Student: The target is large ribosomal subunit protein bL9 from Mesoplasma florum: MKVIFLQDVKGQGKKDEIKEISDGYARNFLIPKGLVKLATEGSVKTVKNRKIVQEQEKDLAIAETKQLKTLLEEIILKFKLQINEGKAFHSISNQDIVDQLKNSHKIDLDKRKFVNFKNLNQIGLHYIVIKLGFGIEAKLKVEIQGV

The starting minibinder is: GKSFESYRKLLENNEEIAKIIKKVLKRKFEDEGKKKLSKLLKRYLRNFFITFKLFFKIASKKGGSFDPDKGEEILEQMIEFIKLIKKIARELKQ

Predicted structure:
């Protein structure tokens, strides 16, 4: 009989796999254990549709990540640091950057995605690398002015 | 170059895509998979228009600062969203 796997079964099949299994094995073991269900035209169509949704969700996530890279790389974040005798007493943290992206640009980022970030305490233009997922990175521009 | 041809094709496809989307969105779906695909279609449309607005922002920069490479990148993103929209619309049409 044709069955749909409800979970991974070692040596037999993977979750959502549709496979021909011997009637005895399916009826006496796999179905009673809740490991598979009978593949009907309706249940096969449901599994197909779920797989299509999952594929489309992944494609959208990749496309949204590319879009986020483009948006981030069009931004120059600006901060001011008070400089006394050539030294800054404060620095700009990754949390400060995340907060400004959210407040001024409505971009939500997790500060843990910043690559090798060190607090910024020098005047000038800084490039901050952010891992966005799917092997995609953005280089965010941060400009610090002295006051 | 190649960006110009992609841009022209994108303009021609906007009206065609709108017709497909209008036809698909008039349907009510009872299947849970198709309901989820309809929601994804709406998300793809939102992201297409965000990319479209970004293209015009970059193209409208004064001082002759339009960067053809950035323009091409954004056009490729718009084309990718159109391809994804067409794929979902075909699945919902079934």
């Amino acid at each position: 009989m044709k069955v749909i796997f409800l979970q991974d079964v070692k040596g037999q099949g993977k979750k959502d796999e549709i496979k021909e299994i011997s009637d005895g094995y399916a009826r006496n073991f796999l179905i009673p254990k809740g490991l598979v269900k009978l593949a009907t035209e309706g249940s096969v169509k449901t599994v197909k549709n779920r797989k299509i949704v999952q594929e489309q969700e992944k494609d959208l996530a990749i496309a949204e990540t590319k879009q986020l890279k483009t948006l981030l790389e069009e931004i120059i974040l600006k901060f001011k640091l008070q400089i006394n005798e050539g030294k800054a007493f404060h620095s700009i943290s990754n949390q400060d950057i995340v907060d400004q992206l959210k407040n001024s640009h409505k971009i939500d980022l997790d500060k843990r995605k910043f690559v090798n970030f060190k607090n910024l305490n020098q005047i000038g233009l800084h490039y901050i690398v952010i891992k966005l997922g799917f092997g995609i990175e953005a280089k965010l521009k941060v400009e610090i002015q002295g006051v | 170059g190649k960006s110009f041809e992609s841009y022209r094709k994108l303009l021609e496809n906007n009206e065609e895509i709108a017709k497909i989307i209008k036809k698909v969105l008039k349907r009510k779906f009872e299947d849970e998979g198709k309901k989820k695909l309809s929601k994804l279609l709406k998300r793809y449309l939102r992201n297409f228009f965000i990319t479209f607005k970004l293209f015009f922002k970059i193209a409208s920069k004064k001082g002759g600062s339009f960067d053809p490479d950035k323009g091409e990148e954004i056009l490729e993103q718009m084309i990718e969203f159109i391809k994804l929209i067409k794929k979902i619309a075909r699945e919902l049409k079934q």

Tutor: All structures and binding effects here are computational predictions, not experimental measurements.

Student: Would Gln77Asp be a step backward for this binder?

Tutor: Yes, predicted binding worsens greatly. Gln77, in the binder's third helix, hydrogen-bonds to the target's Thr70. With aspartate there is no reliable binding pose, so the cause is uncertain, but a negative charge on a short side chain may be hard to accommodate here. The starting design remains the reference.

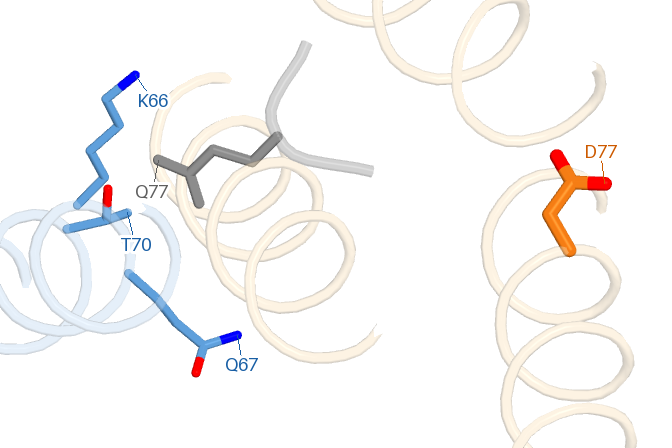
Gln77Asp, overlaid on the earlier pose near target Lys66, Gln67 and Thr70, with the old side chain gray, the new one orange and target residues blue. Dashes in these pictures mark polar contacts in a single prediction; the text follows the consensus of the predictions, so the two can differ.

Student: Explain what Phe81Arg does to binding.

Tutor: It impairs predicted binding. Phe81, also in the third helix, rests against the target's Ala63, and the arginine variant finds no convincing placement. A charged group is probably a poor substitute for a ring covering a nonpolar spot. Phe81 stays.

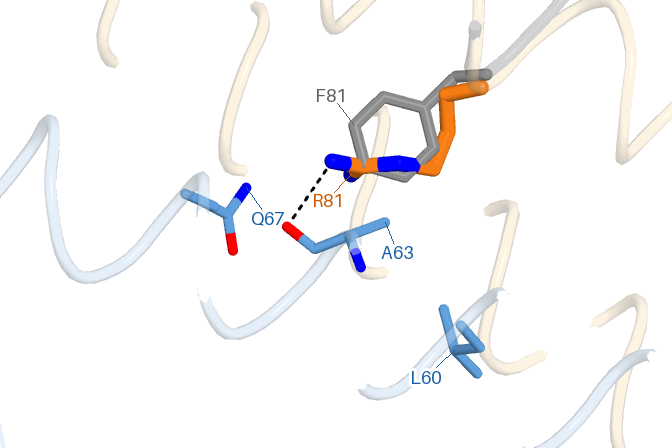
Phe81Arg with target Leu60, Ala63 and Gln67.

Student: Does Leu54Asn reduce affinity for the target?

Tutor: Yes, it is predicted to. Leu54, in the binder's second helix, meets the target's Leu71. Asparagine leaves the pose uncertain, plausibly because a polar amide cannot replace that hydrophobic pairing. Leu54 is kept.

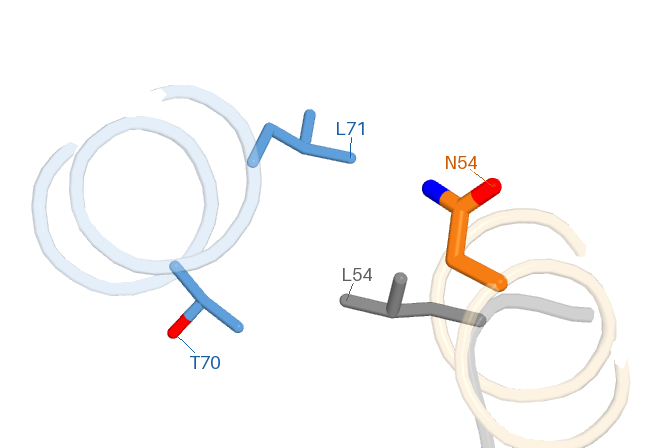
Leu54Asn, overlaid on the earlier pose near target Thr70 and Leu71.

Student: Describe how the Asn47Ser variant binds compared with the reference.

Tutor: It is predicted to bind more tightly. Asn47, in the second helix, presses against the target's Glu64 and hydrogen-bonds to it, while its backbone bonds to the target's Gln67. Serine keeps both bonds without pressing on Glu64, suggesting that a smaller side chain fits more comfortably. This becomes the reference.

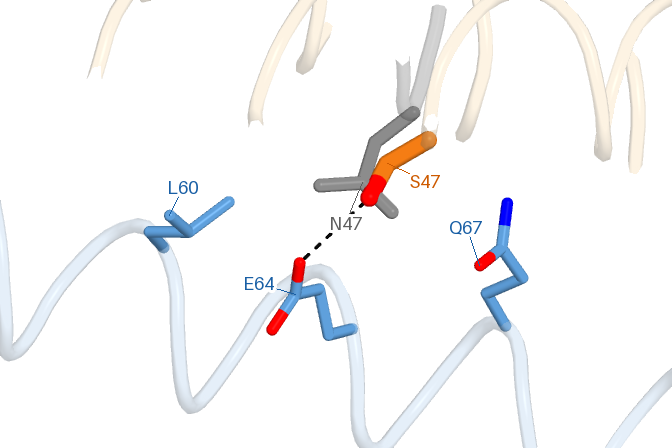
Asn47Ser with target Leu60, Glu64 and Gln67.

Student: Gain, loss or no change from Lys39Arg?

Tutor: Essentially no predicted change. Neither lysine nor arginine at this second-helix position keeps in contact with the target, and the charge is the same. Lys39 stays.

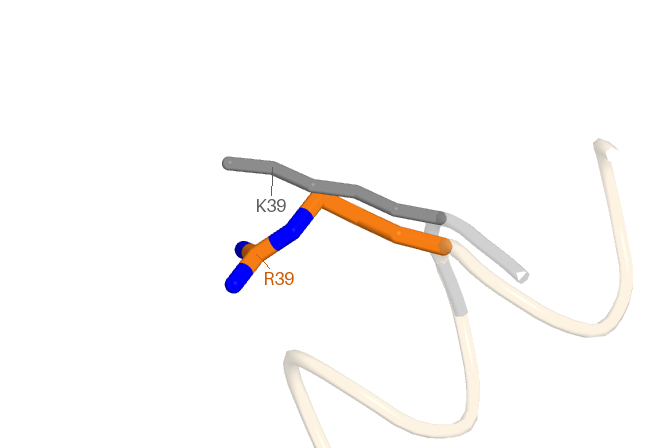
Lys39Arg, with no target residue near enough to be drawn.

Student: Would Ser47Lys be a step backward?

Tutor: Yes, modelled binding worsens. Lysine trades serine's hydrogen bond to the target's Glu64 for a salt bridge, leans against that residue and keeps the backbone bond to Gln67. However, the binder's Phe81 loses contact with Gln67. Serine outperforms both asparagine and lysine, so size seems to matter more here than charge pairing. Ser47 is retained.

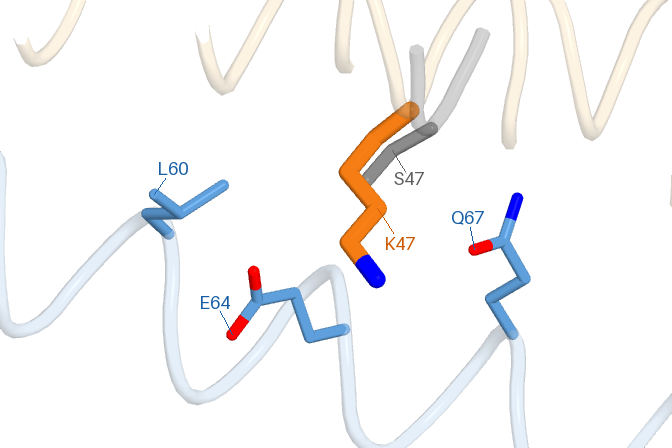
Ser47Lys with target Leu60, Glu64 and Gln67.

Student: Explain what Ile58Gln does to binding.

Tutor: It leaves predicted binding about the same. Ile58, late in the second helix, lies against the target's Glu74, which glutamine only grazes. The binder's Leu54 also loses touch with the target's Thr70. These contacts apparently contribute little, and the reference stands.

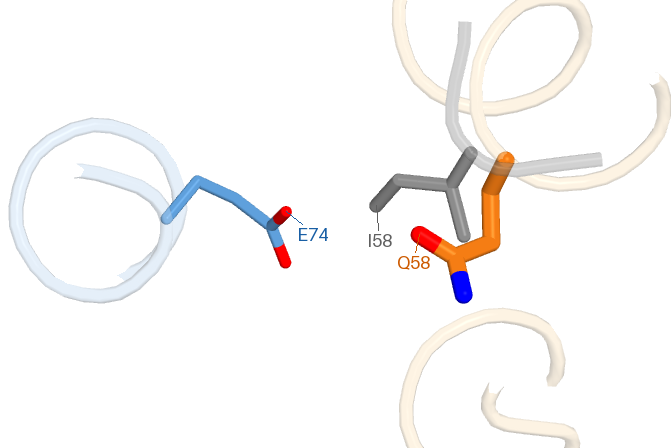
Ile58Gln with target Glu74.

Student: Does Tyr44Ser reduce affinity?

Tutor: No, it raises predicted affinity greatly. Tyr44, in the second helix, lies against the target's Leu60 and hydrogen-bonds to Gln56 and to the backbone of Gln56 and Leu60. Serine keeps only the nonbonded contact with Leu60, and the binder's Leu37 leaves the target's Ile52. But the binder's Arg43 gains a salt bridge to Glu57, its Glu80 reaches Ala63, and its Phe81 reaches Leu60. The bulky ring may have been holding the helices away from the target, at a cost its hydrogen bonds could not repay. The new reference carries both serines.

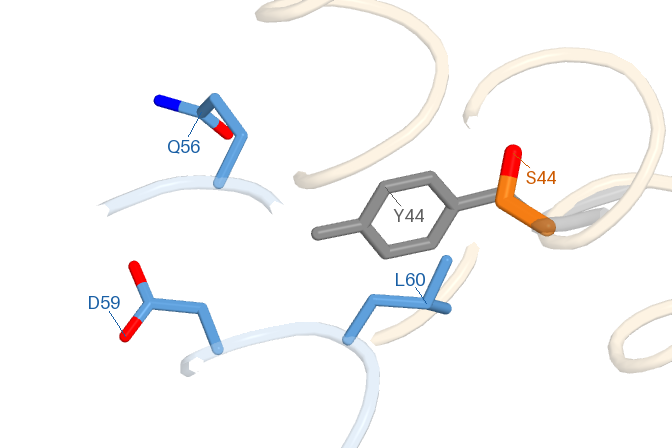
Tyr44Ser with target Gln56, Asp59 and Leu60.

Student: Describe how the Glu80Ile variant binds compared with the reference.

Tutor: It is expected to bind about as well. Glu80, in the third helix, touches the target's Ala63 and forms a salt bridge with Lys66. Isoleucine loses the bridge and hardly reaches Ala63, so neither contact looks essential. Glu80 stays.

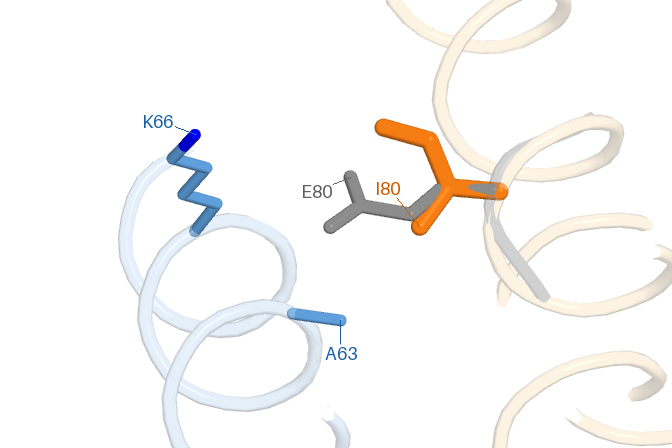
Glu80Ile with target Ala63 and Lys66.

Student: Gain, loss or no change from Lys61Arg?

Tutor: No real change in the predictions. Lys61, in the loop after the binder's second helix, forms a salt bridge with the target's Glu74, and arginine does the same. The reference keeps lysine.

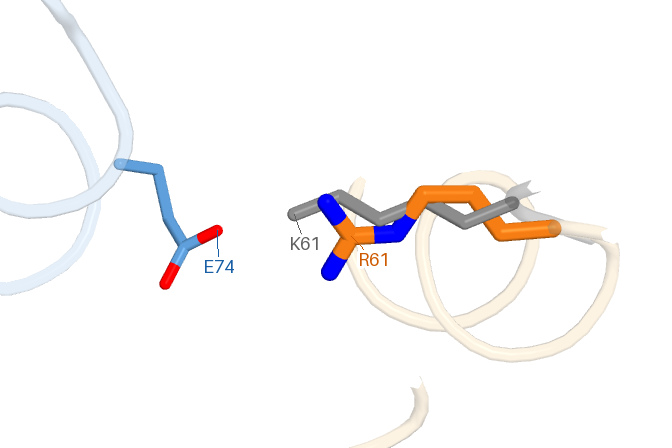
Lys61Arg with target Glu74.

Student: Would Lys61Glu be a step backward?

Tutor: No, the predictions look more like standing still. Glutamate makes no lasting target contact, so the bridge to Glu74 goes, as does the one from the binder's Arg43 to the target's Glu57. Since even charge reversal is tolerated, the loop's bridge probably adds little, perhaps because water competes for both partners. Lys61 remains.

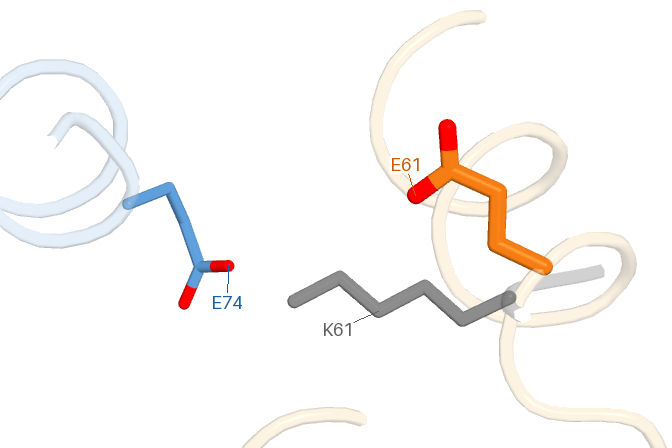
Lys61Glu with target Glu74.

Student: Explain what Lys70Met does to binding.

Tutor: It leaves modelled binding roughly unchanged. Lys70, in the third helix, lies along the target's Glu74 and pairs with its charge. Methionine merely brushes Thr70 and Glu74, and the binder's Glu73 loses its hydrogen bond to Thr70. Again a bridge to Glu74 appears dispensable. The change is not carried forward.

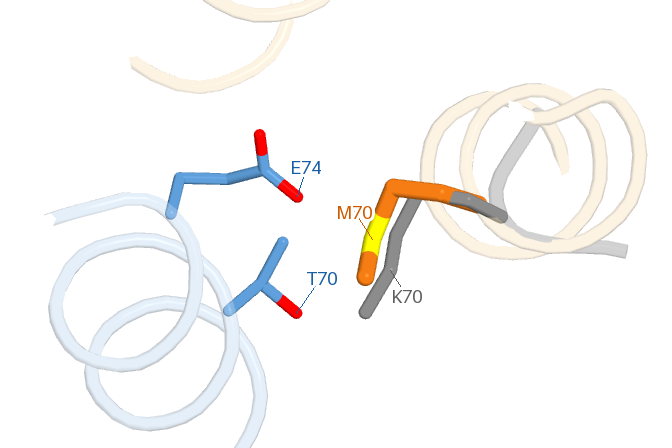
Lys70Met with target Thr70 and Glu74.

Student: Does Leu37Phe reduce affinity?

Tutor: No, predicted affinity stays about as it is. Leu37, in the second helix, contacts the target's Val53 and Gln56. Phenylalanine contacts Asn49, Ile52 and Val53, while the binder's Lys87 loses touch with Gln56. The ring seems to exchange one set of contacts for a comparable one. Leu37 stays.

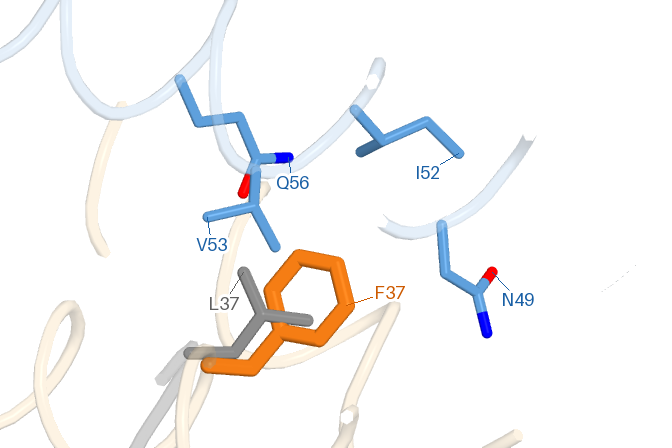
Leu37Phe with target Asn49, Ile52, Val53 and Gln56.

Student: Describe how the Gln77Ile variant binds compared with the reference.

Tutor: It is predicted to bind much as the reference does. Gln77 now hydrogen-bonds to the target's Thr70 and Lys66 backbone, whereas isoleucine nestles against Lys66 and Gln67. The binder's Glu80 shifts its packing from Ala63 to Lys66, and its Lys70 gains a bridge to the target's Glu73. The links from binder Arg43 to Glu57 and binder Glu73 to Thr70 disappear. Glutamine's hydrogen bonds thus look replaceable, which points to charge or short reach as aspartate's problem, though that change was made in the starting design. Gln77 is kept.

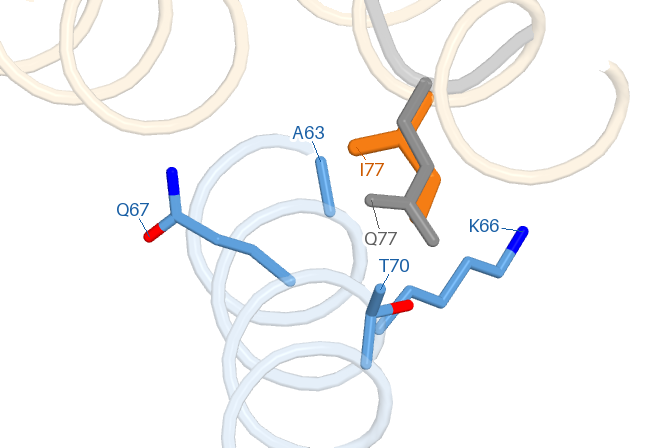
Gln77Ile with target Ala63, Lys66, Gln67 and Thr70.

Student: Gain, loss or no change from Leu40Met?

Tutor: No appreciable change is predicted. At this second-helix position, both hydrophobic side chains touch the target's Gln56, Glu57 and Leu60. The binder's Leu37, Arg43 and Ser44 lose their packing against Gln56, Glu64 and Leu60 respectively, with no evident cost. Leu40 remains.

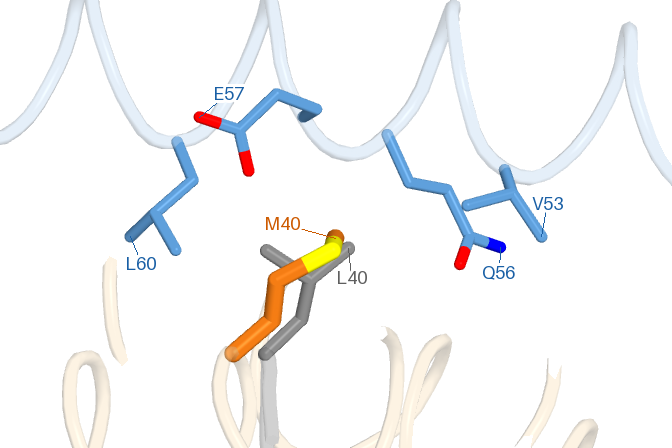
Leu40Met with target Val53, Gln56, Glu57 and Leu60.

Student: Which design comes out best overall?

Tutor: Tyr44Ser+Asn47Ser, which has a confidently modelled interface and is predicted to bind far better than the start: GKSFESYRKLLENNEEIAKIIKKVLKRKFEDEGKKKLSKLLKRSLRSFFITFKLFFKIASKKGGSFDPDKGEEILEQMIEFIKLIKKIARELKQ

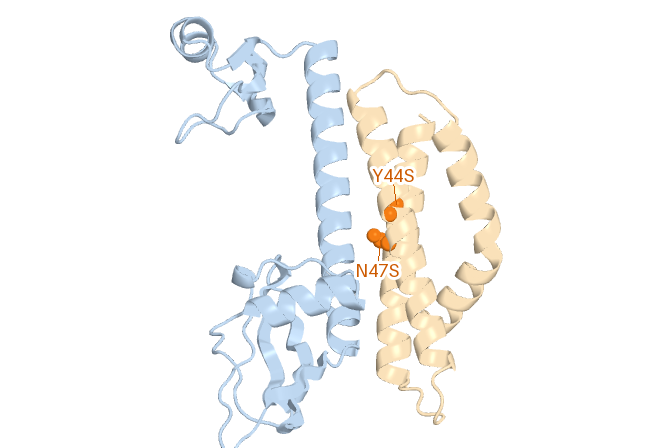
The final complex, with the target pale blue, the binder pale orange and the side chains changed by Tyr44Ser+Asn47Ser as orange spheres.

Student: What does this target want from a binder?

Tutor: The predictions favor two helices lying closely along the target's helix from Ile52 to Glu74. They favor small side chains at binder positions 44 and 47, where serines face Leu60 and Glu64. They also favor hydrophobic ones at 81, covering Leu60 and Ala63, and at 54, meeting Leu71. Position 77 accepts uncharged glutamine or isoleucine, and 37 and 40 accept the hydrophobic alternatives tried.

Positions 39, 58, 61, 70 and 80 look forgiving, and the salt bridges to the target's Lys66 and Glu74 seem individually optional. The predictions argue against aspartate at 77, arginine at 81, asparagine at 54 and bulk at 44 or 47, even when that bulk brings hydrogen bonds or a salt bridge.